The target was a bacterial DNA-binding protein. Its site was a mostly helical surface where charged side chains, many of them arginines, lay among small nonpolar patches.

Target sequence: MAHDHKASTTASSGEADFRPPVEVAAAAEKGLKLREQFRRGGTTIGIARARDLKHRKSLSEKTVKRMVSYFARHSVDKRAENFGNDENPSAGYIAWLLWGGDAGQKWAEQHKAAIEKAKQSKMRRVKQH

Starting minibinder, 63 residues: MTIAELEAELRRLQRQKRASPGYDPDFDRLVYAALEVENEIDRAELEAELFTGAREYYARRAQ

In silico complex, binder last:
Amino acid sequence: MAHDHKASTTASSGEADFRPPVEVAAAAEKGLKLREQFRRGGTTIGIARARDLKHRKSLSEKTVKRMVSYFARHSVDKRAENFGNDENPSAGYIAWLLWGGDAGQKWAEQHKAAIEKAKQSKMRRVKQH
Amino acid sequence: MTIAELEAELRRLQRQKRASPGYDPDFDRLVYAALEVENEIDRAELEAELFTGAREYYARRAQ
């Protein structure tokens, strides 16, 4: 899965159709496996999110914004000793992975910025008529 | 609880979580509590979206 074939993240189009990259899908899959093994960190919505990410389903603009909000609220969970411990993971770590992990955070934040730029471009086009 | 009330509760839990050191037993409790409140908010928002989508679908078909 080459990085260079991604050249066409069409964030400027204004139609939000975001397919998570393979590293986000991998984090979500890891979260699902750890959640099954340790039975922690899973909520109904978190598990549904992870399944969509794992299968690289196109996400809506609203879902990407929810991811950004989730990561902002939960970044402090990294404070727990067992955050990042695959052998005895904290619930916060498993939940973080279900939502795409650090890769998902980076991806979602980049695309939220692109969504906002697309809105600005649409508004400028309307005004220039 | 309303979404607004759940959001207020979530903000309260997140403030307590941010003030707690990670080795404190209360930290883990606050993480779990916040996850539960967030799940309820997300469920309520998803349900509202599905209801709105159904109305739009049926409204369009009535055109």

All structures and binding effects described here were predicted, and none was measured.

At the start, the binder's second helix made most of the contacts. Its Phe27, Val31 and Leu35 covered the area around target Tyr70, Asp77, Ala80 and Ala95, while its Glu38, Glu45 and Glu49 paired with a basic stretch formed by target Lys62, Arg66 and Arg73. From the first helix, binder Lys17 and Arg18 rested against target Val76. Each design below added swaps to the reference, meaning the best binder up to that point, and was compared with it.

The first design carried p.Val31Arg, and its predicted binding was weakened relative to the reference. Binder Val31 had rested against target Asp77. Arginine might have paired with that acid, but no reliable binding pose emerged, perhaps because a long, charged side chain did not fit the space that valine occupied.

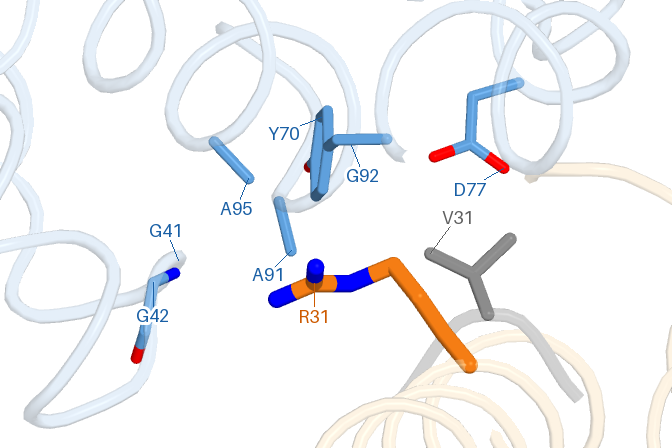
The p.Val31Arg swap near target Tyr70, Asp77 and Ala91, with the old side chain in gray, the new one in orange and target residues in blue. Here and below, any dashes link polar atoms that lie close in one sampled model; the text goes by what most predictions agree on, which may be fewer bonds.

Next, p.Gln14Glu/p.Gly22Asp was examined, and modelled binding was diminished by it. Binder Gln14 had only grazed target Arg73 and His74, as had binder loop residue Gly22 at target Arg79 and Ala80. The variant could not be placed with confidence, despite offering acids near arginines. Losing glycine's flexibility may have mattered, but the swaps were not separated.

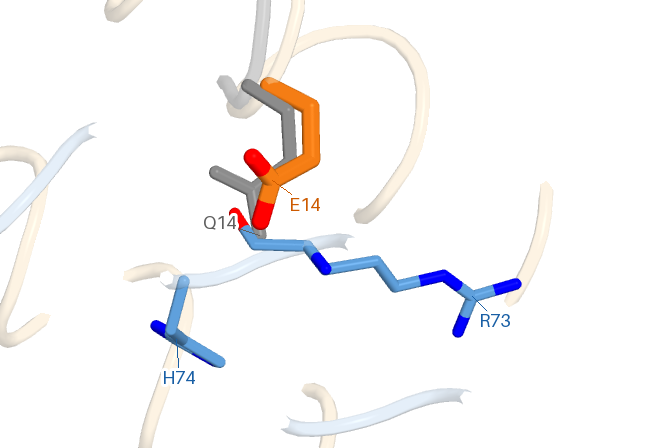
The p.Gln14Glu swap beside target Arg73 and His74.

In silico, p.Leu35Glu/p.Arg43Met lowered affinity for the target. Binder Leu35 had nestled against target Tyr70, His74 and Ala95, whereas binder Arg43 scarcely reached target Thr44. No dependable complex was obtained. Burying a carboxylate among rings and a methyl group is costly, so the leucine swap may have contributed, though it was not tested alone.

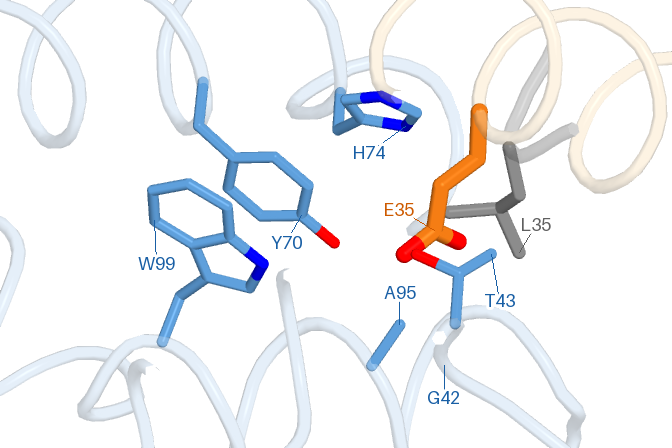
The p.Leu35Glu swap among target Tyr70, His74, Ala95 and Trp99.

Against the reference, p.Lys17Asn/p.Phe27Glu was predicted to be weaker. Binder Lys17 had formed a salt bridge with target Asp77, and binder Phe27 had lain across target Asp77, Arg79 and Ala80. The new pose was uncertain, but the pair removed a positive charge and added a negative one near the same aspartate, plausibly turning attraction into repulsion.

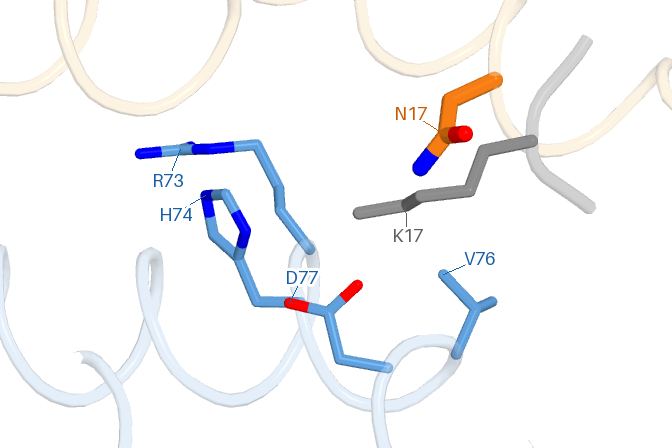
The p.Lys17Asn swap next to target Val76 and Asp77.

For p.Gln14Trp/p.Glu45Met, the computed call was weakened binding. Binder Glu45 had made a salt bridge to target Arg66, which methionine cannot form, and tryptophan added bulk where binder Gln14 had lightly brushed target Arg73 and His74. Either could have hurt, and there was no trustworthy pose to distinguish them.

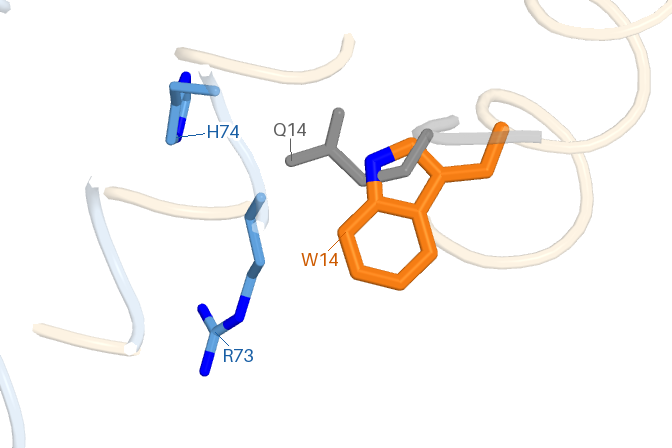
The p.Gln14Trp swap with target Arg73 and His74.

When p.Glu38Ser/p.Arg43Ile was examined, predicted binding was diminished. Binder Glu38 had held target Arg73 through a salt bridge and His74 through a hydrogen bond, while binder Arg43 made little contact. Serine gave up that charge pairing, but the variant's placement was unresolved, so the cause remained open.

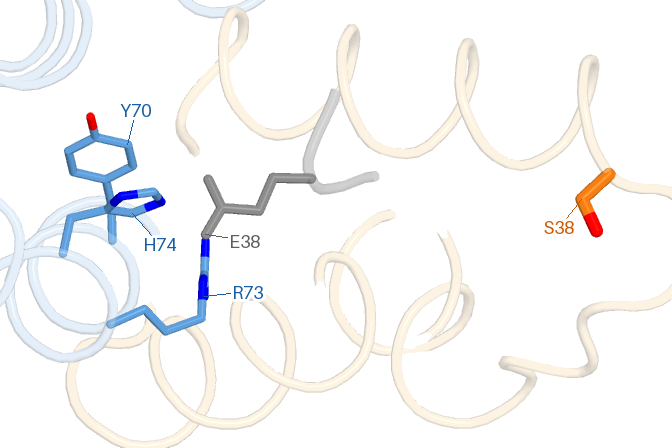
The p.Glu38Ser swap, laid onto the earlier design's pose, near target Tyr70, Arg73 and His74.

In silico, p.Gln14Leu/p.Tyr32Phe left affinity about the same. Binder Leu14 settled against target Arg73, which glutamine had only skimmed, while binder Phe32 lost the steady contact that tyrosine had made with target Ala91. A small gain may have offset a small loss. The starting binder remained the reference.

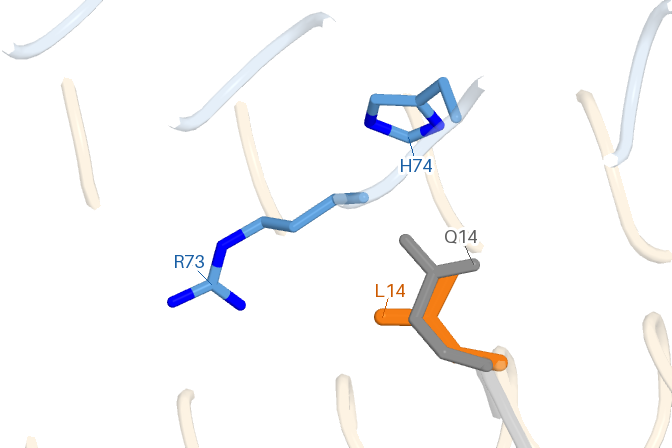
The p.Gln14Leu swap alongside target Arg73 and His74.

Compared with the reference, p.Arg18Asn/p.Glu49Tyr was modelled as weaker. Binder Arg18 had leaned on target Val76 and hydrogen-bonded through its backbone to target Arg79. Binder Glu49 had bridged target Lys62 and Arg66. No convincing pose was found, and the loss of an acid between those basic residues was one plausible reason.

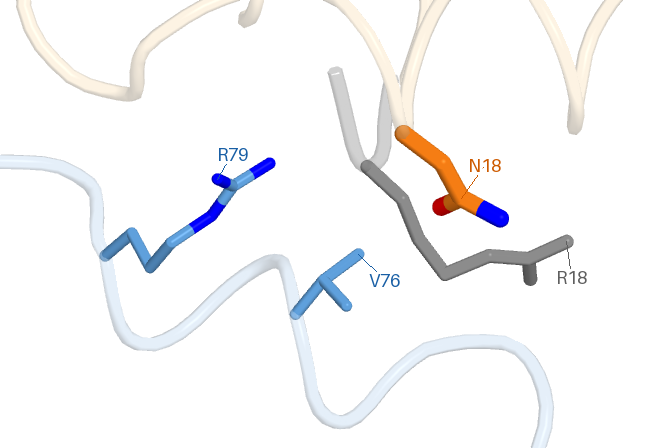
The p.Arg18Asn swap near target Val76 and Arg79.

With p.Lys17Asn/p.Val31Lys, predicted binding was weakened relative to the reference. Both binder positions had touched target Asp77, so the design in effect moved a lysine from one neighbour of that acid to another. Its pose was unreliable, and the outcome suggested that nearby positive charge could not substitute for the original salt bridge and valine packing.

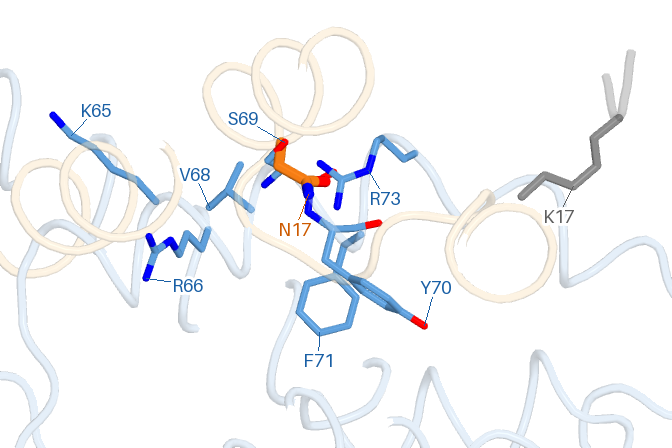
The p.Lys17Asn swap, superposed on the earlier design's pose, with target Arg66, Ser69, Tyr70 and Arg73.

The single swap p.Ser20Leu was examined next, and modelled binding was enhanced by it. This binder loop position hydrogen-bonded to target Arg79 through its backbone both before and after. Elsewhere, binder Lys17 lost its packing against target Asp77 and its backbone bond to target Arg79. The contacts did not explain the gain. This design became the reference.

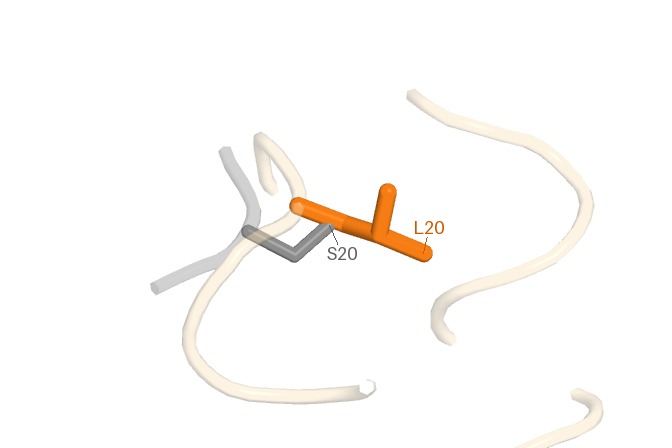
The p.Ser20Leu swap, with no target residue close enough to be drawn.

In silico, p.Phe27Val reduced affinity. The binder's aromatic ring had spanned target Asp77, Arg79 and Ala80, but valine only just reached Ala80. The binder's first helix picked up contacts with target Arg73, while binder Val31 left target Asp77 and binder Arg18 lost its backbone bond to target Arg79. Valine seemed too small to cover this patch.

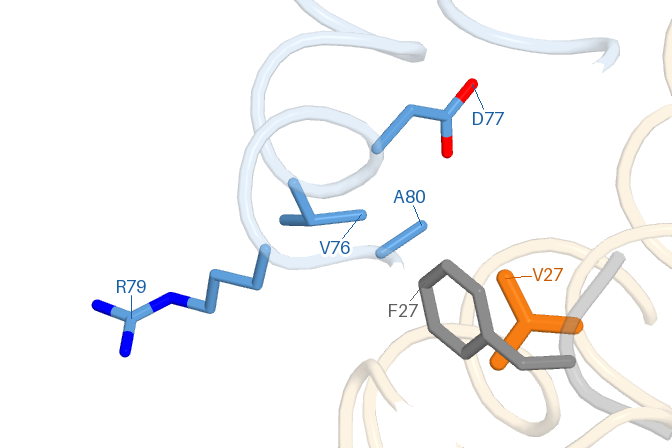
The p.Phe27Val swap facing target Asp77, Arg79 and Ala80.

Set against the reference, p.Leu35Arg was computed to be far weaker. Binder Leu35, in the middle of the second helix, had filled a largely nonpolar hollow by target Tyr70, His74 and Ala95. With arginine there, the binder had no well-defined position on the target. The hollow probably offered neither the room nor a suitable partner for a long, charged side chain.

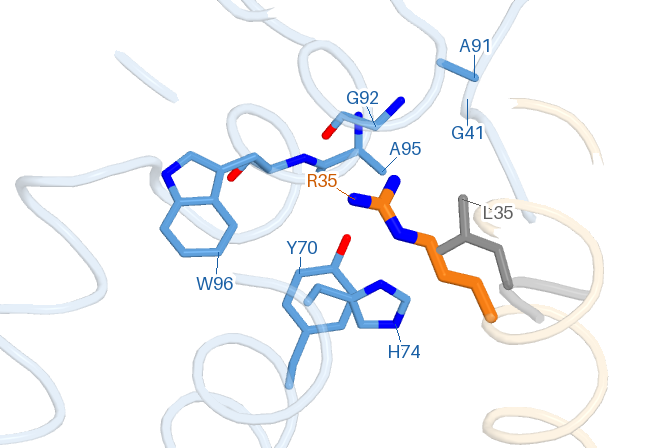
The p.Leu35Arg swap, overlaid on the earlier design's pose, among target Tyr70, His74, Ala91 and Ala95.

For p.Asp28His/p.Asn39Ser, the prediction was weakened binding. Binder position 28 stayed at the fringe, near target Ala80 and Ser90. Binder Asn39 had hydrogen-bonded to target Thr43 and to the backbone of Thr44 and Ile45, whereas the shorter serine hardly reached that segment. Losing the amide may have outweighed new contacts from binder Leu10 and Gln14 to target Arg73, although neither swap was tested alone.

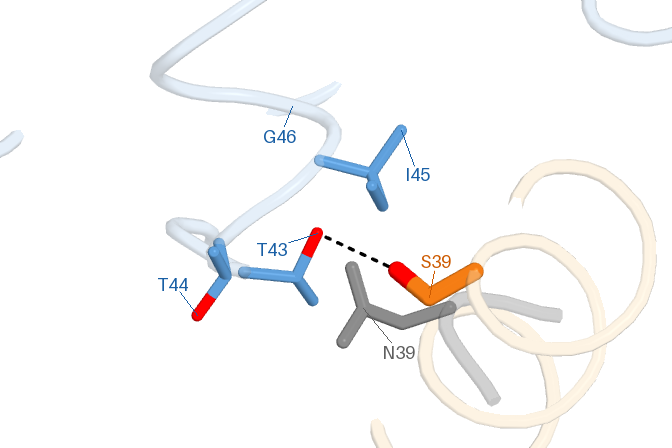
The p.Asn39Ser swap opposite target Thr43, Thr44 and Ile45.

Then p.Leu35Lys was examined, and modelled binding was greatly diminished by it. In place of binder Leu35's packing against target Tyr70, His74 and Ala95, there was no credible pose. Lysine is slimmer than arginine and has a substantial hydrocarbon stem, yet it too fared much worse. Together with the glutamate design, this suggested that the hollow tolerated charge of either sign poorly.

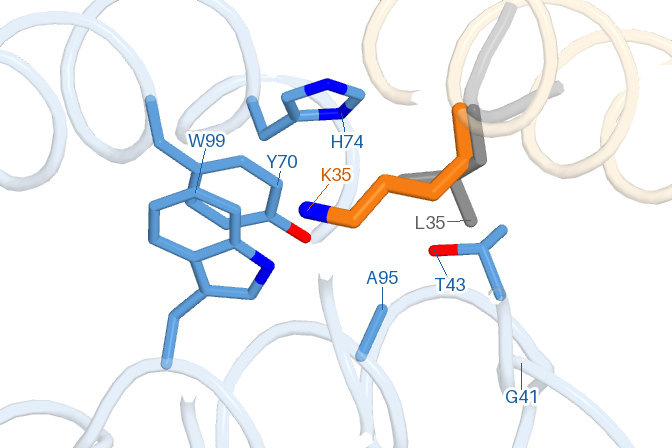
The p.Leu35Lys swap, placed on the earlier design's pose, near target Tyr70, His74, Ala95 and Trp99.

In silico, p.Tyr23Ser/p.Glu38Ser raised affinity by a large margin. Binder loop position 23 stayed against target Glu81. Binder Ser38 kept a hydrogen bond to target His74 but gave up glutamate's packing and its salt bridge with target Arg73, and binder Leu35 lost touch with target His74. The binder's first helix now engaged that arginine, with a salt bridge from Glu7, packing from Leu10 and a hydrogen bond from Gln14 to its backbone. A smaller residue at binder position 38 may have allowed this arrangement. However, p.Glu38Ser had also been part of an earlier losing pair, so it could not take the credit alone. Both swaps were carried into the new reference.

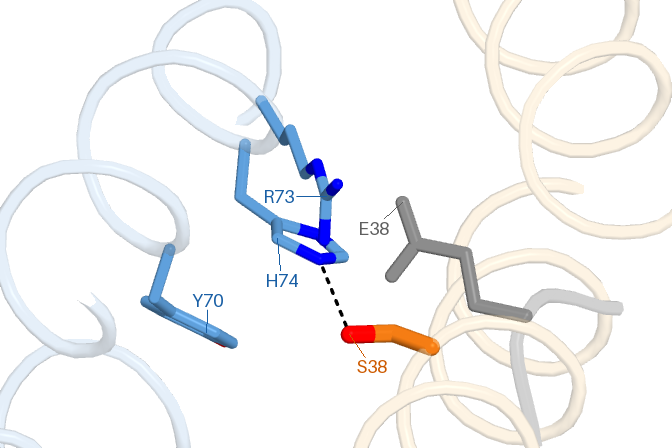
The p.Glu38Ser swap beside target Tyr70, Arg73 and His74.

Relative to that reference, p.Arg43Ile/p.Leu50Gly was predicted to be stronger. Binder Arg43 had only skirted target Ile45, whereas isoleucine packed against it, matching one nonpolar side chain with another. Binder loop position 50 had no lasting target contact before or after. Binder Ile41 came to rest on target Arg73, and binder Asp42 formed a salt bridge with that arginine while leaving target Trp99. In the third helix, binder Tyr58 gained contact with target Thr44. The new packing may have helped, as may a more flexible loop ahead of the third helix. This design became the reference. It contained both p.Glu38Ser and p.Arg43Ile, which together had done worse in the starting binder, so their value appeared to depend on the surrounding sequence.

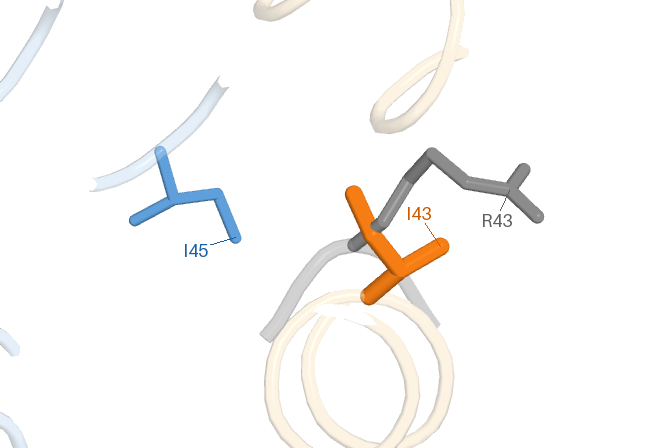
The p.Arg43Ile swap next to target Ile45.

With p.Tyr58Pro, computed binding was weakened relative to the reference. Binder Tyr58 had covered target Thr44, Ile45 and Ala48, and proline retained only Thr44. Binder Asn39 lost its hydrogen bond to target Thr43, and binder Ile41 and Asp42 let go of target Arg73, the aspartate returning to target Trp99. Proline offers less surface and lacks the backbone NH that a helix uses, so it may have both uncovered the patch and distorted the third helix.

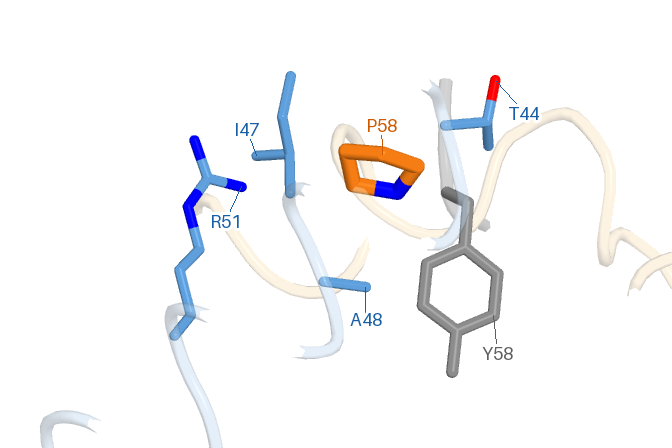
The p.Tyr58Pro swap, with the old binder laid onto the new pose, near target Thr44, Ile47, Ala48 and Arg51.

When p.Leu35Phe/p.Tyr58Leu was examined, predicted binding was diminished. Binder Phe35 kept leucine's contact with target Ala95 but exchanged target Gly41 and Tyr70 for Thr43 and Ala91. Binder Leu58 still met target Thr44 and Ile45 but no longer Ala48. Binder Val31 also left target Ala91, and binder Asn39 and Ile43 stopped packing against target Ile45. The ring may have been too bulky for the hollow, or leucine too short to replace tyrosine, and this design could not tell the two apart.

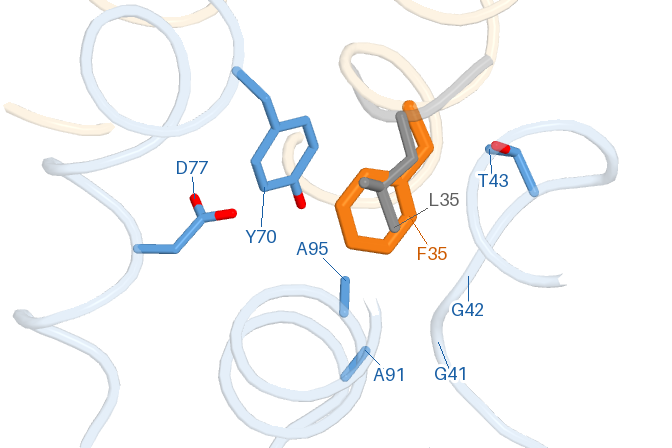
The p.Leu35Phe swap among target Gly41, Thr43, Tyr70, Ala91 and Ala95.

The best design overall carried p.Ser20Leu/p.Tyr23Ser/p.Glu38Ser/p.Arg43Ile/p.Leu50Gly. It was predicted to bind far better than the starting binder, and its interface was modelled with confidence.

Final sequence: MTIAELEAELRRLQRQKRALPGSDPDFDRLVYAALEVSNEIDIAELEAEGFTGAREYYARRAQ

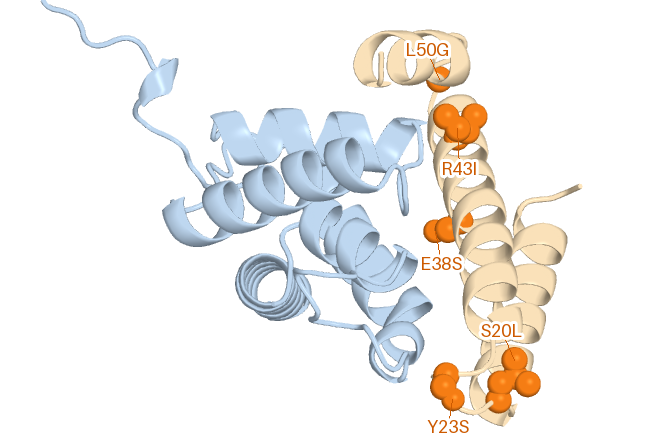
The whole final complex, with the target in pale blue, the binder in pale orange and the side chains that differ from the start as orange spheres.

The predictions favored a binder whose second helix presented a well-fitted nonpolar core: a large ring at position 27 over target Asp77, Arg79 and Ala80, a compact valine at 31, and leucine at 35 against target Tyr70 and Ala95. Around target Thr43 to Ala48, the best design placed a hydrogen-bonding amide at binder position 39, isoleucine at 43 and tyrosine at 58. Complementary charges bordered these patches, with binder Lys17 at target Asp77, binder Glu45 and Glu49 at the target's Lys62 and Arg66 patch, and binder Glu7 and Asp42 at target Arg73. Leucine at binder position 20 was favored for no evident reason, and serine at 38 only in combination with other swaps. The predictions argued most strongly against charge at binder position 35, and also against a long basic residue at 31, a small one at 27 and proline at 58. Designs that removed binder Lys17, Asn39, Glu45 or Glu49 also fared worse, though each carried a second swap.